# Mutating a minibinder against nucleoid-associated protein A2103_04825

The target was nucleoid-associated protein A2103_04825, from unclassified Gammaproteobacteria.

Target sequence: MPNMQELMEKAKEMQKQMQVAQQEITSITVIGKSGGGLVEVHMSGAYRVLRTIISDKIISDKGMVEDLVTAAFNHASDQVASRTKDKMMQLAKTLNLPEGTAETSA

Starting binder: DDDLFEEFGIDEELAEEIREILEEIEDDDDDVDDYFEKIIKAWGKQNELAHRVFRQGEIEKAQSVWAIFNHLILRSLASVVSN

Modelled complex:
């Protein structure tokens, strides 16, 4: 049976690792791209859009800009969700929790 | 809680979804591993919720979901470690 000291040490380690993981996610920048790079959206792990870059090649084509900006936003948000899931899986593995612990993914 | 939801501007529908996720963490567990498993599962459900809200075009609400959940989870973890 695990003793109280071992349980307390495990709880403290998980708290530290979870805080670090959340800070890492906040500090992550992902880049959503569309049109082979014609539009780039920079987004933080907290879903904050930091920058949108649109190629001069398409700026006169309103419909293409609209479509590619939308796609780039969605691509960036998918990466944030994926990166957060990866961090949760890494944390669960490091702490020897059941592998299915992080399987709420979308 | 409820005061934090209002402070972050989270509407009643989102607040209820967040409460449902957090209720899965509610203790009666003797086992520290089960508690942390539930926290990681809840964090995953919050991640899905924030992503869905973002995809619906509610960007500021997605940011608020992430922020309030992060705050509540860290507070819950600090409470457990103090015991």
């Amino acid at each position: 049976m695990p003793n109280m000291q071992e349980l307390m040490e495990k709880a403290k380690e998980m708290q530290k690792q979870m805080q670090v993981a959340q800070q890492e996610i906040t500090s992550i920048t992902v880049i959503g791209k569309s049109g082979g790079g014609l539009v780039e959206v920079h987004m933080s792990g907290a879903y904050r859009v930091l920058r949108t870059i649109i190629s001069d090649k398409i700026i006169s084509d309103k419909g293409m800009v609209e479509d590619l900006v939308t796609a780039a936003f969605n691509h960036a948000s998918d990466q944030v969700a994926s990166r957060t899931k990866d961090k949760m899986m890494q944390l669960a593995k490091t702490l020897n929790l059941p592998e299915g612990t992080a399987e709420t993914s979308a | 809680d409820d005061d934090l939801f209002e402070e972050f501007g989270i509407d009643e529908e989102l607040a209820e979804e967040i409460r449902e996720i957090l209720e899965e963490i509610e203790d009666d567990d003797d086992d520290v591993d089960d508690y942390f498993e539930k926290i990681i599962k809840a964090w995953g459900k919050q991640n899905e919720l924030a992503h869905r809200v973002f995809r619906q075009g509610e960007i500021e609400k997605a940011q608020s979901v992430w922020a309030i959940f992060n705050h509540l989870i860290l507070r819950s973890l600090a409470s457990v470690v103090s015991n």

All structures and binding outcomes here were computed, and none was measured.

## 1. F36V + H51Y

In the binder's third helix, Phe36 lay against target Ala11 and Met14, while His51 hydrogen-bonded to target Ser77 and Asp78. The predicted binding call was a large loss. The variant could not be placed reliably, perhaps because valine filled less space or tyrosine crowded a polar site.

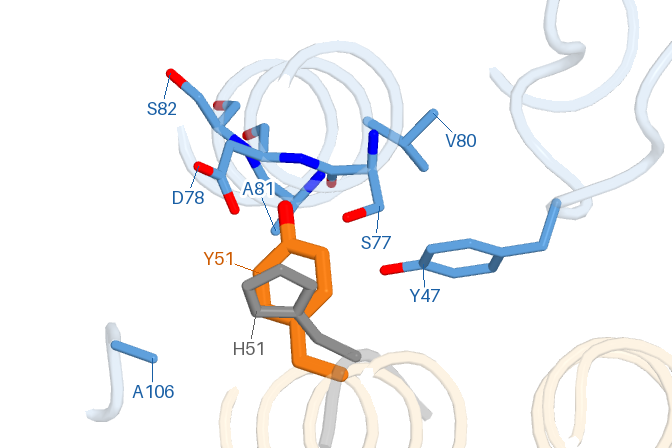
H51Y overlaid on the parent's pose near target Ser77, Asp78 and Ala81, with the old side chain gray, the new one orange and target residues blue. The close-ups each come from a single predicted structure, whose polar contacts are dashed; the text counts only contacts that most of the models share.

## 2. N47R + I73V

Binder Asn47, in helix 3, hydrogen-bonded to the backbone of target Ala81, and Ile73, in helix 4, touched target Met18. These mutations weakened modelled binding. No dependable pose emerged, though arginine may have been too long for asparagine's site.

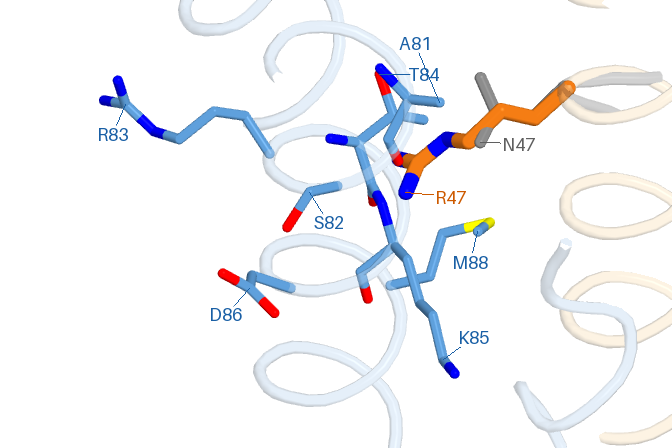
N47R overlaid on the parent's pose near target Ala81, Thr84 and Lys85.

## 3. Q63N + I73F

In helix 4, binder Gln63 hydrogen-bonded to the backbone of target Tyr47, and Ile73 met target Met18. On this prediction, binding would be essentially no different, so the parent sequence stayed. The shorter asparagine bonded to target Ala46's backbone instead, apparently an even trade, while phenylalanine also reached target Gln22.

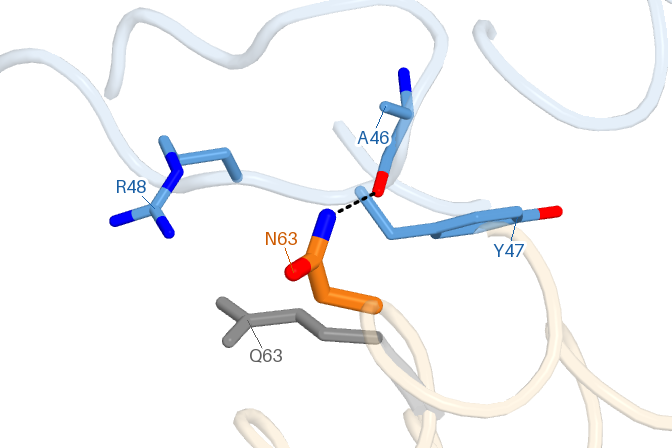
Q63N beside target Ala46, Tyr47 and Arg48.

## 4. W43I + H51I

Binder Trp43, in helix 3, spanned target Met18, Ala21, Ile25, Met88 and Leu91, while His51 bonded to target Ser77 and Asp78. The computed call was a heavy loss, with no trustworthy pose. Isoleucine offers neither tryptophan's broad face nor histidine's hydrogen bonds, so either mutation could have been responsible.

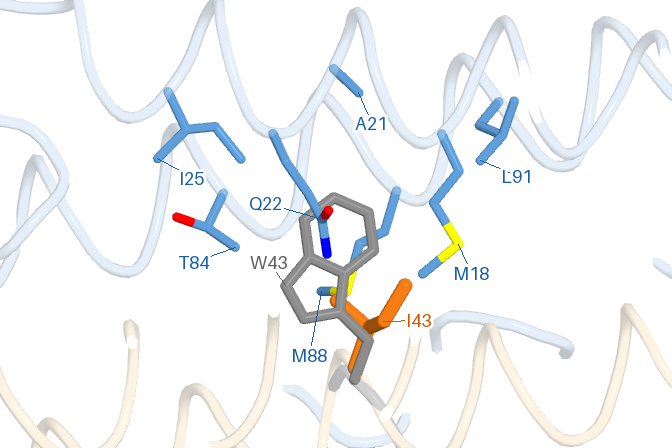
W43I overlaid on the parent's pose amid target Met18, Ile25, Met88 and Leu91.

## 5. V32I + E37R

Early in helix 3, binder Val32 touched target Leu7, and Glu37 rested on target Pro98 and Thr101. The pair left predicted binding about as it was and was dropped. Isoleucine shifted to target Ala11, and arginine kept glutamate's partners, suggesting that charge mattered little there.

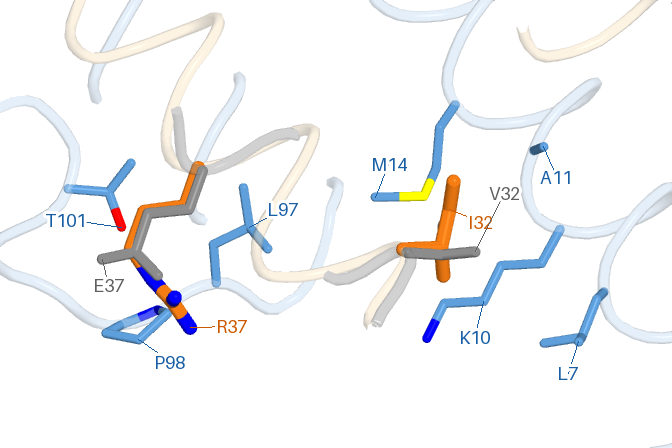
E37R and V32I near target Leu7, Ala11, Pro98 and Thr101.

## 6. A78T + V81A

Late in helix 4, binder Ala78 grazed target Gln15, and Val81 met target Ala11, Lys12 and Gln15. The model put binding at much the same strength, and the parent stood. Threonine made only glancing contact and alanine retained just Gln15, so valine's other contacts seemed dispensable.

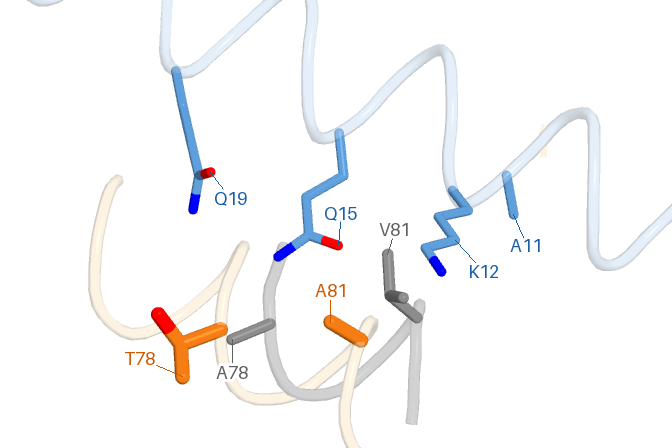
V81A and A78T near target Ala11, Lys12, Gln15 and Gln19.

## 7. F54Y + V81W

Binder Phe54, in helix 3, nestled against target Met43, Tyr47 and Ser77, while Val81 faced target Ala11, Lys12 and Gln15. The predicted call was a steep loss, and the variant's placement was uncertain. Burying tyrosine's hydroxyl or accommodating tryptophan's bulk may have been costly.

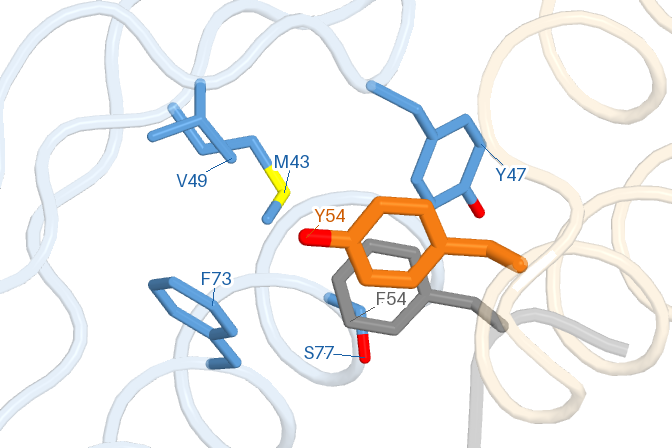
F54Y among target Met43, Tyr47, Phe73 and Ser77.

## 8. W66H + L77I

In helix 4, binder Trp66 touched target Ala46, and Leu77 lay against target Gln15 and Met18. The mutations strengthened computed binding, and this variant became the parent sequence. Both new residues kept the same partners, leaving the gain unexplained by contacts. Histidine may have suited the small Ala46 site by exposing less greasy surface.

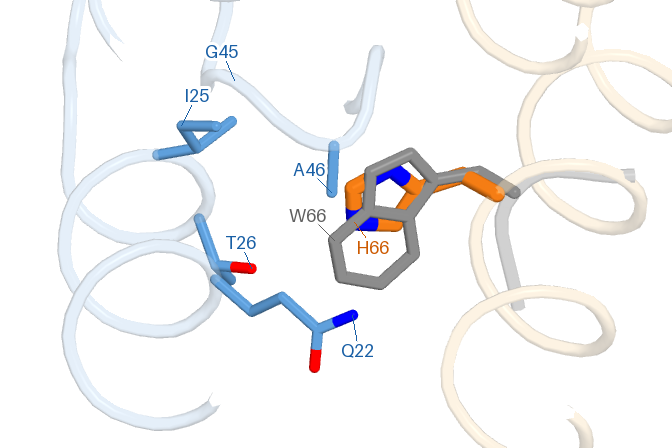
W66H near target Gln22, Ile25 and Ala46.

## 9. K41D + V81I

Binder Lys41, in helix 3, leaned on target Thr101, and Val81 touched target Ala11 and Lys12. By this prediction, binding would hardly differ, and neither mutation was kept. Aspartate lost touch with the target while isoleucine added target Met8 and Gln15, so the effects may have cancelled.

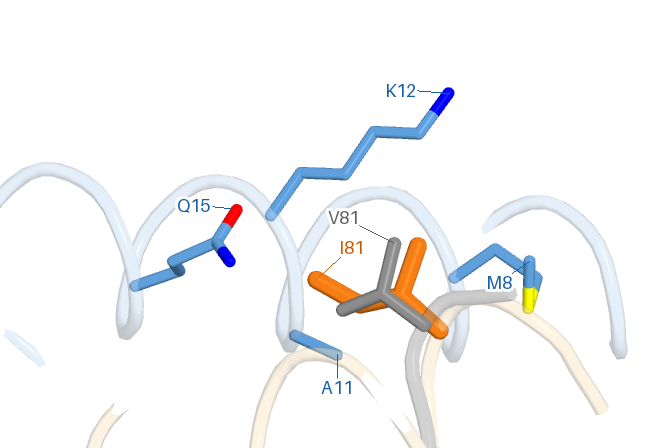
V81I beside target Met8, Ala11, Lys12 and Gln15.

## 10. E37H + R55Y

Binder Glu37 contacted target Pro98 and Thr101. Further along helix 3, Arg55 hydrogen-bonded to target Asn74 and formed a salt bridge with target Asp78. The modelled call was a loss. Histidine bonded to Pro98's backbone but left Thr101, as did binder Ile40 and Lys41. Tyrosine hydrogen-bonded to Asp78 but could not pair with its charge, another plausible cost.

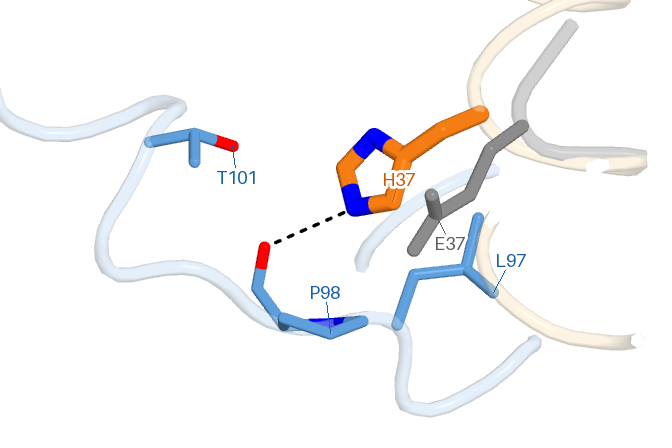
E37H beside target Leu97, Pro98 and Thr101.

## 11. R55K + L74W

Binder Arg55 engaged target Asn74 and Asp78, while binder Leu74, in helix 4, touched target Gln19. Predicted binding stayed roughly level, and the parent remained. Lysine lost the hydrogen bond but kept the salt bridge, suggesting that charge was the more useful feature. Tryptophan spread onto target Met18 and Gln22 without evident benefit.

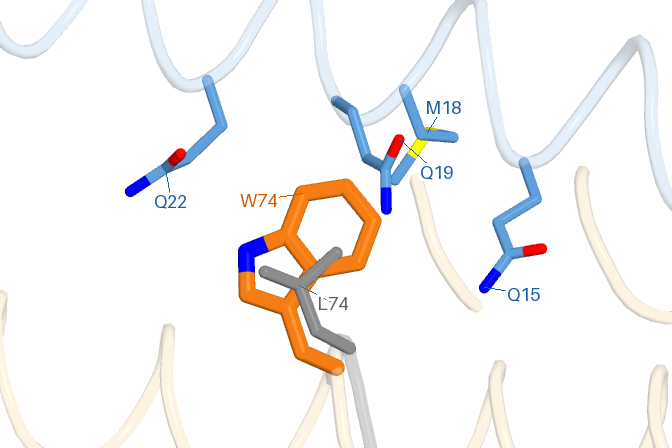
L74W near target Met18, Gln19 and Gln22.

## 12. E37S + G44L

Binder Glu37 lay on target Pro98 and Thr101, and Gly44, midway along helix 3, only brushed target Met88 and Thr104. On this prediction, binding would be stronger, and both mutations were carried forward. Serine hydrogen-bonded to Thr101, and leucine settled against target Lys85, Met88, Ala102 and Thr104. Leucine probably filled empty space and favored the helix more than glycine, although neither mutation was tested alone.

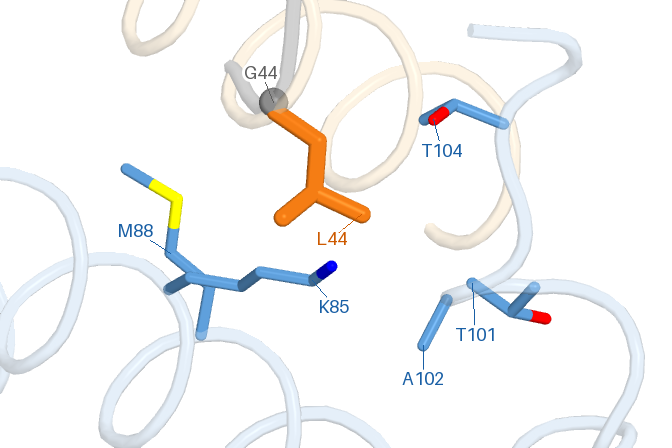
G44L amid target Lys85, Met88, Ala102 and Thr104.

## 13. A50Q + V81F

Binder Ala50, in helix 3, skimmed target Tyr47, and Val81 met target Ala11, Lys12 and Gln15. The computed call was a large loss. Glutamine pressed against Tyr47, while phenylalanine held only Ala11. Together with the V81W variant, this hinted that rings fitted poorly at 81, but crowding at 50 was also possible.

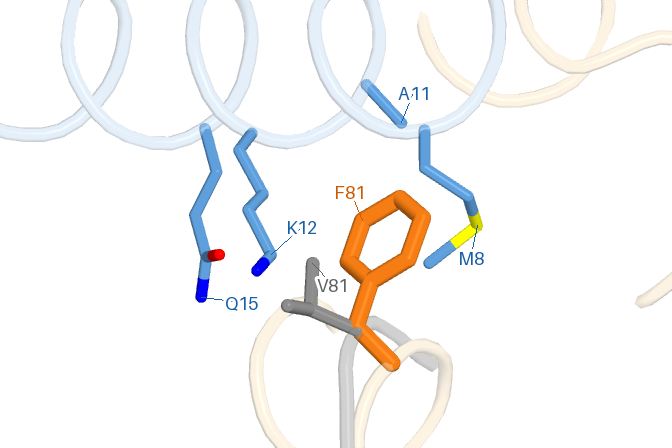
V81F near target Ala11, Lys12 and Gln15.

## 14. E26D + L74N

Binder Glu26 sat in a loop with no lasting target contact, while Leu74 lay on target Gln19 and Gln22. The pair greatly strengthened predicted binding and gave a new parent sequence. Asparagine hydrogen-bonded to Gln22, and binder Trp43 regained target Ala21 and Ile25. An amide plausibly suited this glutamine-rich surface better than leucine, though Asp26, still without target contact, could have helped indirectly.

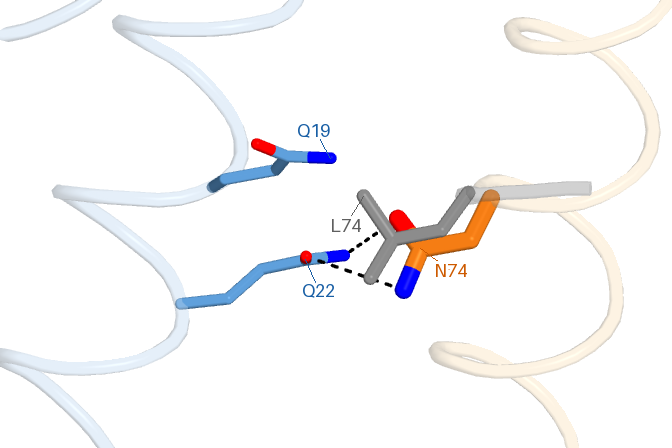
L74N beside target Gln19 and Gln22.

## 15. D33K + I59P

Binder Asp33, in helix 3, formed a salt bridge with target Lys10 and touched target Leu97. Ile59, in helix 4, touched target Phe73. Modelled binding came out much the same, and the parent was retained. Lysine swapped the bridge for a bond to target Asn96's backbone and proline lost contact, so neither original interaction appeared essential.

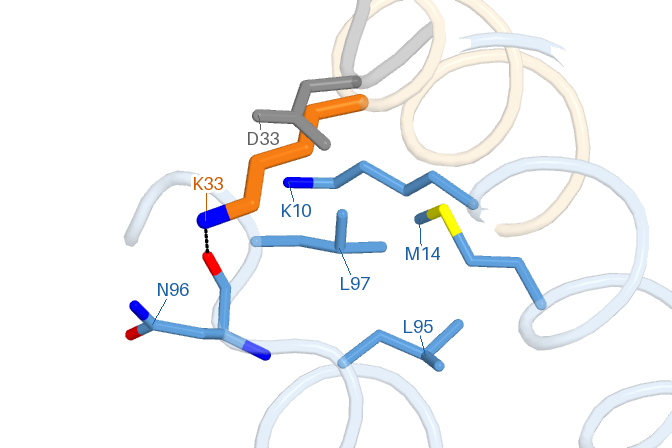
D33K near target Lys10, Asn96 and Leu97.

## 16. D1S + V32P

Binder Asp1, at the chain's tip, had no persistent target partner, and Val32 touched target Ala11. The predicted call was no real change, so both mutations were set aside. Serine stayed unengaged, and proline met target Leu7 and Ala11. Proline was probably tolerated because a helix's first turn does not need its backbone NH.

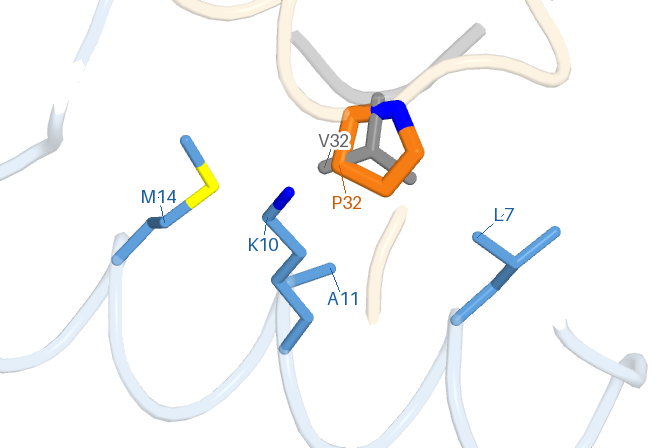
V32P near target Leu7 and Ala11.

## 17. N47V + A50I

Binder Asn47 hydrogen-bonded to target Thr84 and the Ala81 backbone, while Ala50 lightly touched target Tyr47. These mutations sharply weakened computed binding. Valine rested on target Ala81, Thr84 and Lys85 without hydrogen bonds, and isoleucine leaned into Tyr47. Lost polar pairing or, as with A50Q, excess bulk at 50 could explain it.

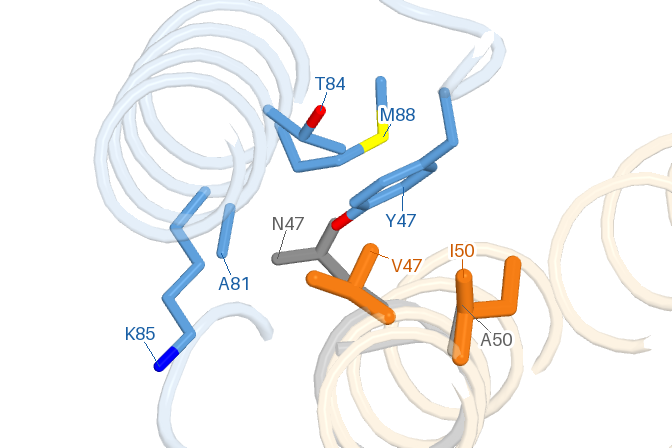
N47V and A50I near target Tyr47, Ala81, Thr84 and Lys85.

## 18. H51Q + I59P

Binder His51 lay against target Ser77, Asp78 and Ala81, bonding to Asp78, and Ile59 touched target Phe73. On this prediction, binding would be weaker. Glutamine kept the bond but left Ser77, and proline lost Phe73. Since I59P had been tolerated alongside D33K, the cost may have come from H51Q or the combination.

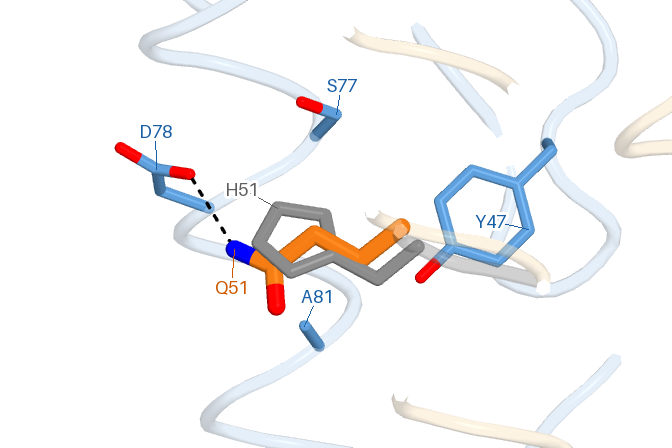
H51Q near target Ser77, Asp78 and Ala81.

## 19. N47Q + H51Q

Binder Asn47 bonded to target Ala81 and Thr84, and His51 to target Asp78. The modelled call was little or no change, and the parent stayed. Gln47 found a hydrogen bond to target Tyr47, while Gln51 held Asp78. H51Q's effect therefore seemed to depend on the accompanying mutation.

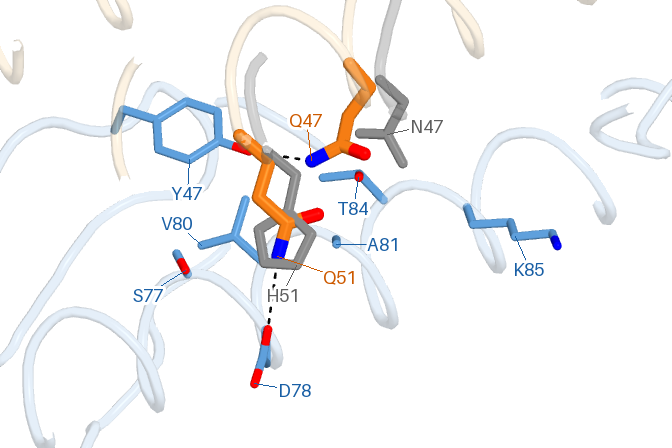
N47Q and H51Q near target Tyr47, Asp78, Ala81 and Thr84.

## What the predictions favor

The best design was variant 14, carrying E26D + E37S + G44L + W66H + L74N + L77I. It was predicted to bind far better than the start, with a confidently modelled interface.

Final binder: DDDLFEEFGIDEELAEEIREILEEIDDDDDDVDDYFSKIIKAWLKQNELAHRVFRQGEIEKAQSVHAIFNHLINRSIASVVSN

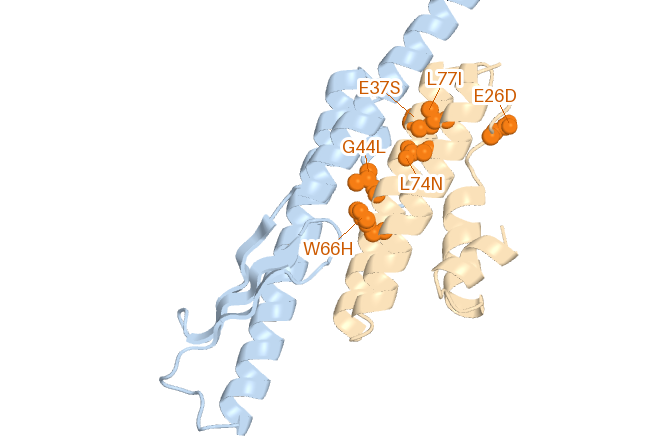
The final complex, with the target pale blue, the binder pale orange and side chains that differ from the start as orange spheres.

Because mutations came in pairs, each positional preference is an inference. The predictions favored a hydrophobic core on binder helix 3: Phe36 against target Met14, Trp43 between target Met18 and Met88, Leu44 against target Met88 and Ala102, and Phe54 against target Met43 and Tyr47. On helix 4, they favored Ile77 against target Met18 and His66 beside target Ala46.

Around that core, they favored compact hydrogen-bonding residues on the binder: Ser37 for target Thr101, Asn47 for target Ala81 and Thr84, His51 for target Asp78, and Asn74 for target Gln22. Binder position 55 appeared to need a positive charge opposite Asp78, whereas 32 and 33 accepted the replacements tried.

The predictions argued against shrinking binder Phe36 or Trp43, adding a hydroxyl to Phe54, enlarging Ala50, or placing an aromatic ring at 81. They also disfavored variants with arginine or valine at 47, or tyrosine or isoleucine at 51.